Improving a small helical binder against a Uma2 family endonuclease

A binder for this site on a Uma2 family endonuclease from an unclassified Nocardiopsis faces a mixed chemical problem. Aromatic and aliphatic side chains lie beside charged ones and exposed backbone, so the binder must cover greasy surface without stranding polar groups that would otherwise bond to water.

The target sequence is: MVLASPRKLVLELLGDALKAHAPSGLRTAREFSARLGGRQRPEPDLMLVRAEAFAKLEQAWFSPEAVELAVEVVSPESVTRDRERKPRLYARAGVPFFWRAEQEGDDAVVHEYERDPTSPSGDYRRPTVHREKFTTSVPLSLGFDLTDVLRR

The starting binder, 72 residues long, is: MSEVLREFEEVAEEIERAAAATDDPEDRAVLLALAAAVRKYVKKNGPYYTDGKERDFRKTLSKFRNLFEGFN

Co-folded model of the target and the binder:
């Protein structure tokens, strides 16, 4: 039996939660590109995308105005500068919400970003860091147990 | 027609079959739009296909397939 990687387990759990709780008019997308401007085409692990954007899809990427939430599940080996650069990239593109999920021992940690309406450059606020339990009400309502994710 | 372009058409057909089997109107509309997007990509880019572009086309096919599978 081959055990799934810790990153894959967290990704599946978050993906299932997003799919189960996505409000009407939003759909999940997995490992798909967003074109954020110029040459920037990140591929977040998960996205919530406006359902009507599918009708406008002509290339294998969504425009940034279609993206309500981007989610990245990072490994422990991730470069620290990427952890600071990625939120700024999405914020500057106008993506309202960004989550970065990380493994911490047998648990997950979620950094929840939301655009700061007072920022002239459209930056995110300082993230809310969730340990043990992730609860949020925007852009969707969910509760998600972050403990023992590797044992599920 | 190249094997890769045939695979795009097969994916579009698979999505259309899923749309036909789906009772929820919003889900059906999204699936039909996705199939149309796959077909539009082939119509726009297929005439420029060369063997040197196979990897790029297969990456694109994989992205559309992932989008479809994540929908289910």
């Amino acid at each position: 039996m081959v055990l799934a990687s810790p990153r894959k387990l967290v990704l599946e759990l978050l993906g299932d939660a997003l799919k189960a709780h996505a409000p009407s008019g939003l759909r999940t997308a997995r490992e798909f590109s967003a074109r954020l401007g110029g040459r920037q085409r990140p591929e977040p692990d998960l996205m919530l995308v406006r359902a009507e954007a599918f009708a406008k899809l002509e290339q294998a990427w969504f425009s940034p105005e279609a993206v309500e939430l981007a989610v990245e599940v990072v490994s422990p080996e991730s470069v620290t500068r990427d952890r600071e650069r990625k939120p700024r990239l999405y914020a500057r593109a106008g993506v309202p919400f960004f989550w970065r999920a990380e493994q911490e021992g047998d648990d997950a940690v979620v950094h929840e970003y939301e655009r700061d309406p007072t920022s002239p450059s459209g930056d995110y606020r300082r993230p809310t860091v969730h340990r043990e339990k992730f609860t949020t009400s925007v852009p969707l309502s969910l509760g998600f147990d972050l403990t023992d994710v590797l044992r599920r | 027609m190249s094997e890769v372009l045939r695979e795009f058409e097969e994916v579009a057909e698979e999505i259309e079959r899923a749309a036909a089997a789906t009772d929820d109107p919003e889900d059906r509309a999204v699936l039909l739009a996705l199939a149309a997007a796959v077909r539009k990509y082939v119509k726009k880019n297929g005439p420029y296909y060369t063997d040197g572009k196979e990897r790029d086309f297969r990456k694109t096919l994989s992205k559309f397939r992932n989008l479809f599978e994540g929908f289910n």

Every structure here is generated by a model, and every effect on binding is computed from those structures rather than measured. The binder meets the target with its second and third helices. Each round makes several swaps in the parent, meaning the best design so far, and is judged against it.

Round 1 is K40R+T60D+G70E. In the parent, K40 has no steady contact, T60 grazes target A60, and G70 grazes target K19 and T28. The modelled interaction gets much stronger, and this becomes the parent. R40 hydrogen-bonds to the backbone of target A55 and L57, while D60 rests against target A60. E70 hydrogen-bonds to target T28, forms a salt bridge with target R30, and bonds to target K19 through its backbone. Binder L34, Y41 and K44 also join the interface. Giving unused polar groups partners probably helps, though no single swap can take the credit.

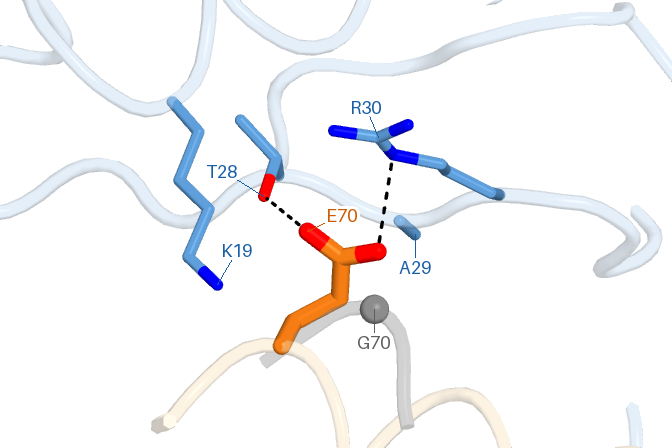
G70E beside target K19, T28, A29 and R30, with the old side chain gray, the new one orange and target residues blue. The close-ups each come from a single predicted structure, whose polar contacts are dashed; the text follows the consensus of the predictions, so the two can differ.

Round 2 tries V30W+A37V+E70F. Binder V30 lies against target F54, A37 against target L57, and E70 pairs with target T28 and R30. Predicted affinity is much lower. All three replacements touch more of the target, with F70 reaching target G15 and L46. But phenylalanine cannot keep the glutamate's side-chain bonds, and binder D27 loses its salt bridge to target R27. Extra packing apparently fails to repay the lost polar interactions.

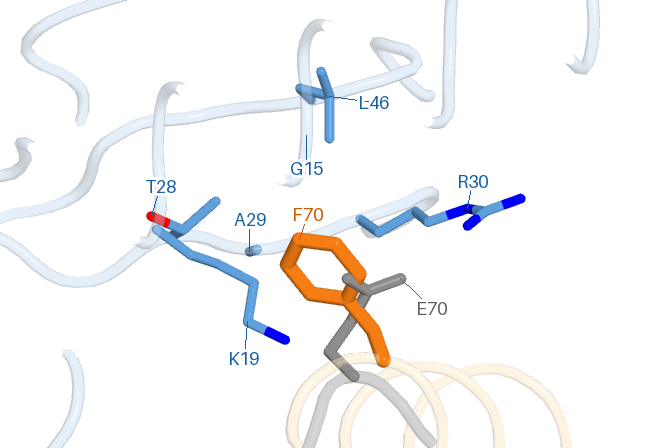
E70F near target K19, T28, R30 and L46, with the old binder laid onto the new pose.

In round 3, E26Y+V30A replaces a glutamate that hydrogen-bonds to target S24 and the G25 backbone, and the valine against target F54. The variant is expected to be a far weaker binder. The model cannot place it reliably, so its contacts are unknown. Removing a carboxylate near target R27 and uncovering part of F54 are both plausible costs.

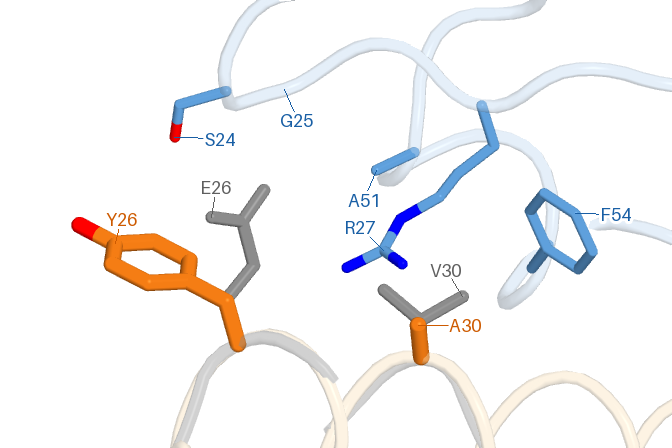
E26Y and V30A laid onto the earlier pose, near target S24, G25, R27 and F54.

Round 4 makes S2P+F68L+E69N. Binder S2 and F68 have no lasting target contact, and E69 only brushes target K19. Predicted affinity is higher, and all three swaps are carried forward. The new residues touch no more than the old. Elsewhere, binder N66 gains a hydrogen bond to the target E31 backbone, while K63 loses its salt bridge to target E43. The contacts do not clearly explain the gain.

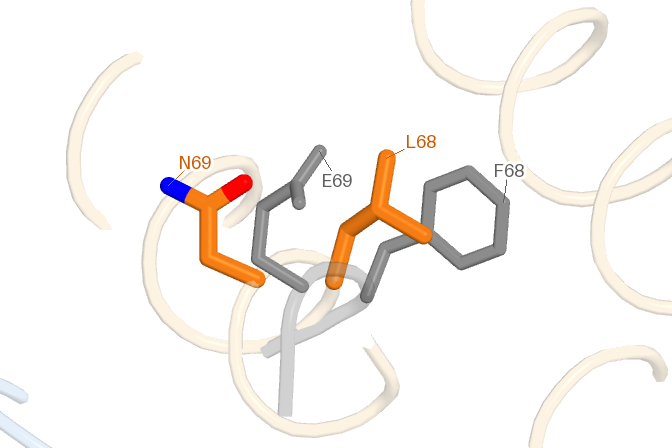
E69N and F68L, with no target residue near enough to be drawn.

Round 5 is L34E+F64E+L67M. Binder L34 touches target F54, F64 covers target A60, and L67 sits among target A29, F32, F54 and F62. These swaps are predicted to impair binding severely, and no dependable pose emerges. Charges placed against hydrophobic surface pay to shed their water, which is a likely cause.

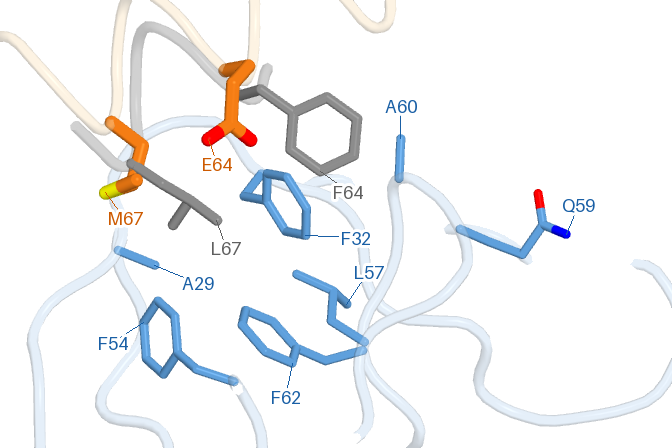
L67M and F64E laid onto the earlier pose, near target A29, F32, F54, A60 and F62.

Round 6 brings D60E+N66D+L67I. Binder D60 contacts target A60, N66 bonds to the target E31 backbone, and L67 fills the aromatic patch. The modelled interaction gets much weaker, with the binder's placement uncertain. Aspartate lacks asparagine's side-chain hydrogen-bond donor and would bring negative charge near E31, while isoleucine may fit the patch poorly.

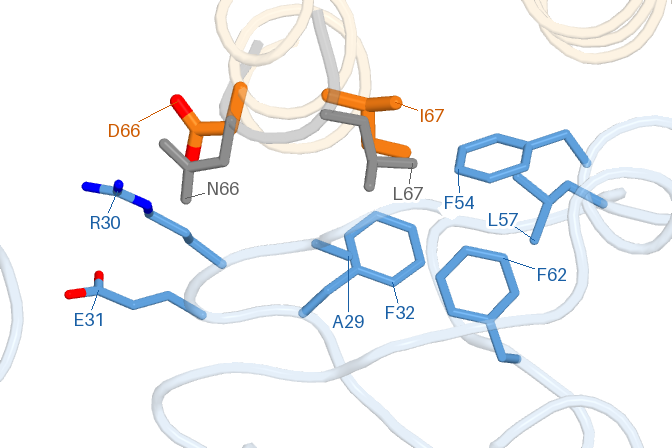
L67I and N66D near target A29, E31, F32, F54 and F62.

Round 7, A36G+S62Q, changes two residues with no steady target contact. The result is expected to be a stronger binder and becomes the parent. Neither new residue engages the target. Binder R40 adds a hydrogen bond to the target F54 backbone, while E26 lets go of target G25 and R27. A small shift in how the helices sit is possible, but the contacts leave the cause open.

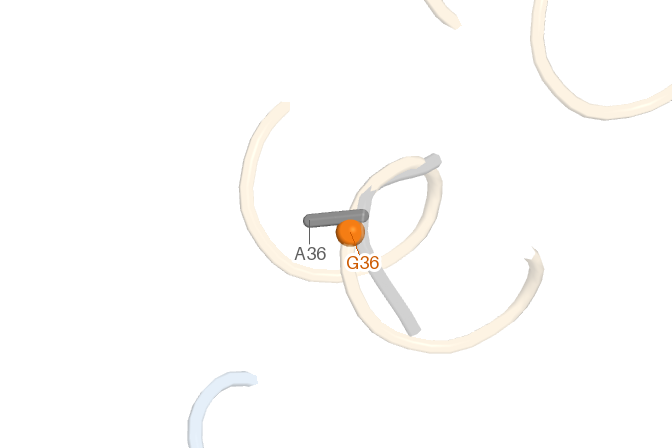
A36G, with no target residue close enough to be drawn.

Round 8 tests A37L+E70M, altering the alanine against target L57 and the glutamate paired with target T28 and R30. Predicted affinity falls sharply, and the complex cannot be modelled with confidence. Methionine cannot form the salt bridge, and leucine may crowd a spot where alanine already reaches the target.

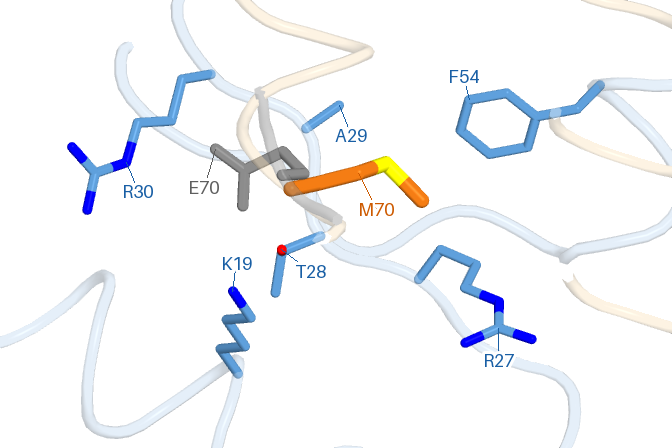
E70M near target K19, T28, A29 and R30.

Round 9 combines R40V+L67I. Binder R40 bonds to the backbone of target F54, A55 and L57, and L67 contacts target A29, F32, F54 and F62. The modelled interaction is far weaker. V40 touches target E58 but makes none of those hydrogen bonds, and I67 keeps only target F32 and F54. Isoleucine has leucine's atoms but branches nearer the backbone, so shape probably matters here as well as greasiness.

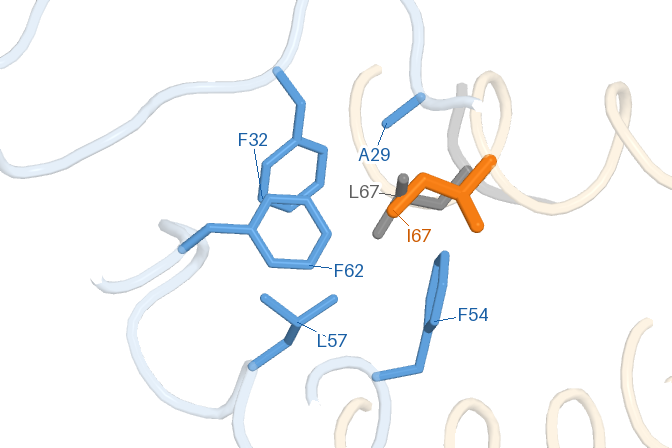
L67I among target A29, F32, F54, L57 and F62.

Round 10 is K63W+F64I+E70W. Binder K63 lies along target F32 and hydrogen-bonds to target S33, F64 covers target A60, and E70 pairs with target R30. A much weaker binder is expected, and its position is unresolved. The tryptophans may be too bulky, and neither retains the charge it replaces.

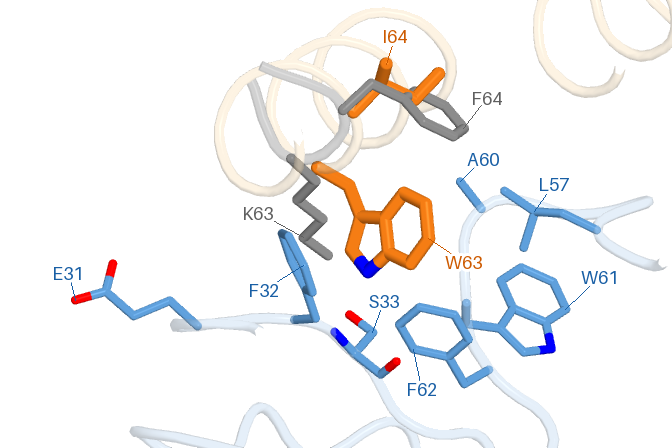
K63W and F64I near target F32, S33, A60 and F62.

Round 11 makes V30I+A37K+E70D. Binder V30 now touches target R27 and F54, A37 meets target L57, and E70 spans target K19, T28 and R30. The swaps are predicted to impair binding greatly. I30 trades target R27 for A51, and K37 gains a salt bridge to target E58. D70 keeps the bridge to target R30 but loses K19 and T28, suggesting that glutamate's reach matters along with its charge. Binder A33 and R40 also lose contact with target F54.

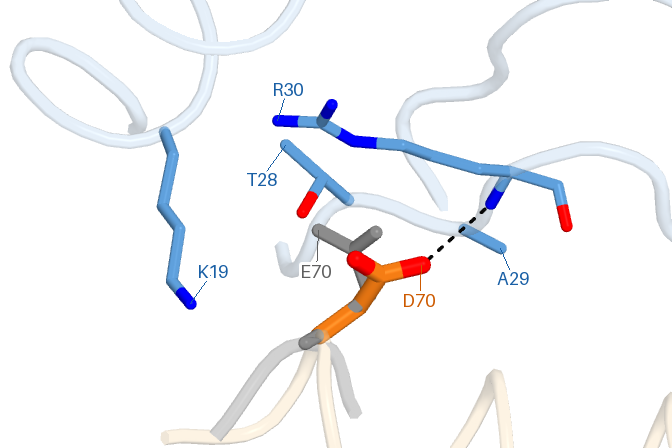
E70D beside target K19, T28, A29 and R30.

In round 12, L67Y+N72D changes the leucine in the aromatic patch and the terminal residue whose backbone bonds to target K19. Predicted affinity is far lower. Y67 hydrogen-bonds to the target T28 backbone but gives up target F32 and F62, and D72 scarcely reaches K19. The new bond seems poor compensation for the lost packing.

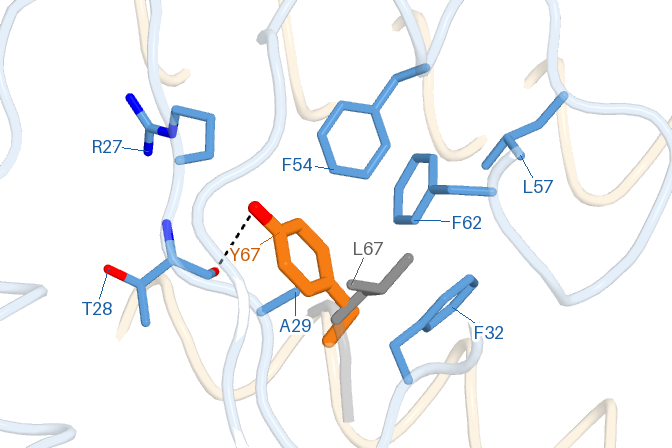
L67Y near target T28, A29, F32, F54 and F62.

Round 13 tries D27N+A33G+F64Y. Binder D27 forms a salt bridge with target R27, A33 touches target F54 and A55, and F64 rests on target A60. The modelled interaction weakens greatly. N27 keeps only a hydrogen bond to R27, and G33 nearly loses its partners, both plausible costs. Y64 bonds to the target Q59 backbone, while binder Y41 and N45 lose their contacts with Q59.

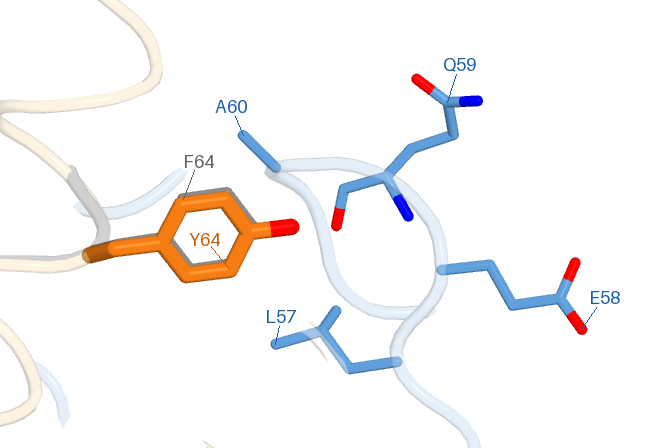
F64Y beside target L57, E58, Q59 and A60.

Round 14, K44F+F64Y, replaces the lysine paired with target E58 and the phenylalanine on target A60. This too is expected to be a much weaker binder. F44 touches E58 without a salt bridge, and Y64 bonds to the backbone of target L57 and A60. As in round 13, binder R40 loses its bond to target F54. The added hydroxyl may disturb this loop's fit, although F64Y is never tested alone.

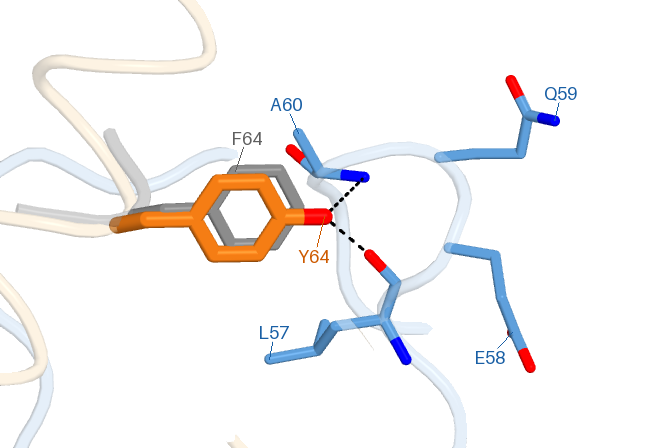
F64Y near target L57, E58, Q59 and A60.

Round 15 is A33N+A37I+K63P. The binder's alanines lie against target F54, A55 and L57, and K63 contacts target F32 and S33. Predicted affinity drops steeply, with no trustworthy pose. Larger side chains may crowd the second helix off the target, and proline tends to disrupt a helix.

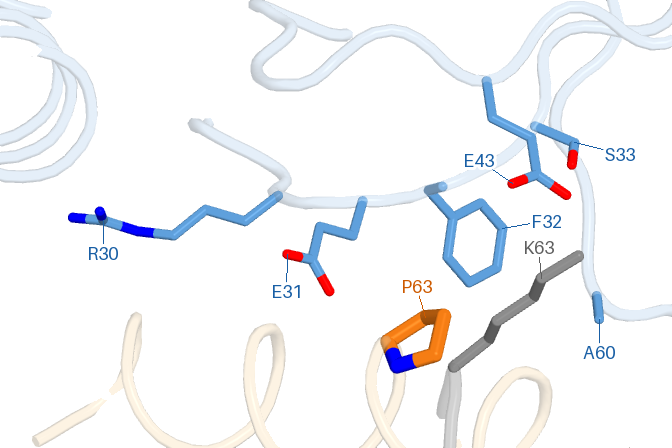
K63P near target E31, F32, S33 and E43.

Round 16 makes E26K+A37E+R40E. Binder E26 bonds to target S24, A37 touches target L57, and R40 grips the neighboring target backbone. Binding is predicted to be badly impaired, and the placement is again uncertain. Glutamate cannot donate arginine's hydrogen bonds, both new acids may repel target E58, and the lysine may repel target R27.

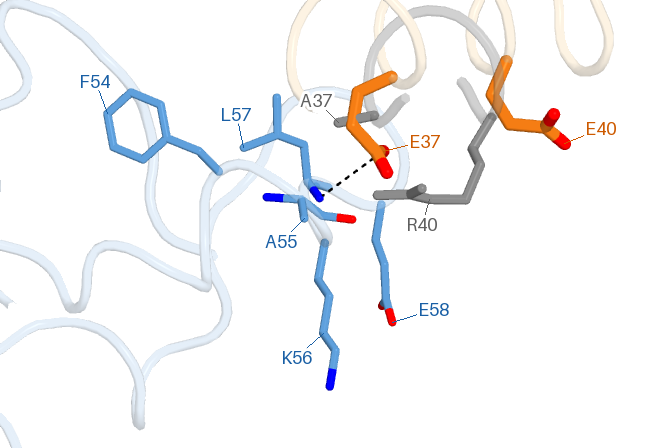
R40E and A37E near target F54, A55, L57 and E58.

The best design is the parent from round 7, which carries S2P+A36G+K40R+T60D+S62Q+F68L+E69N+G70E. Its interface is modelled with confidence, and its predicted affinity is much higher than that of the starting binder.

Its sequence is: MPEVLREFEEVAEEIERAAAATDDPEDRAVLLALAGAVRRYVKKNGPYYTDGKERDFRKDLQKFRNLLNEFN

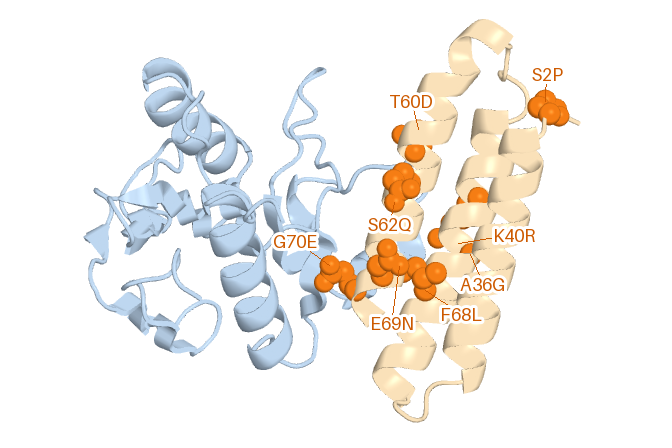
The final complex, with the target pale blue, the binder pale orange and side chains that differ from the start as orange spheres.

Because swaps always come in groups, the lessons for single positions are inferences. The predictions favor a closely fitted hydrophobic center: binder L67 among target A29, F32, F54 and F62, with V30 and L34 against target F54. They also favor small alanines at binder positions 33 and 37, and phenylalanine at 64 over target A60.

Around that center, the predictions favor polar side chains of the right charge and length. Glutamate at binder position 70 reaches target T28 and R30, and arginine at 40 donates hydrogen bonds to the backbone of target F54, A55 and L57. Binder D27 and K44 pair with target R27 and E58, while E26, K63 and N66 bond to target S24, S33 and the E31 backbone. They disfavor putting charge on the hydrophobic patch, enlarging the snug alanines, reshaping L67, and trading a well-partnered charge for greasy bulk.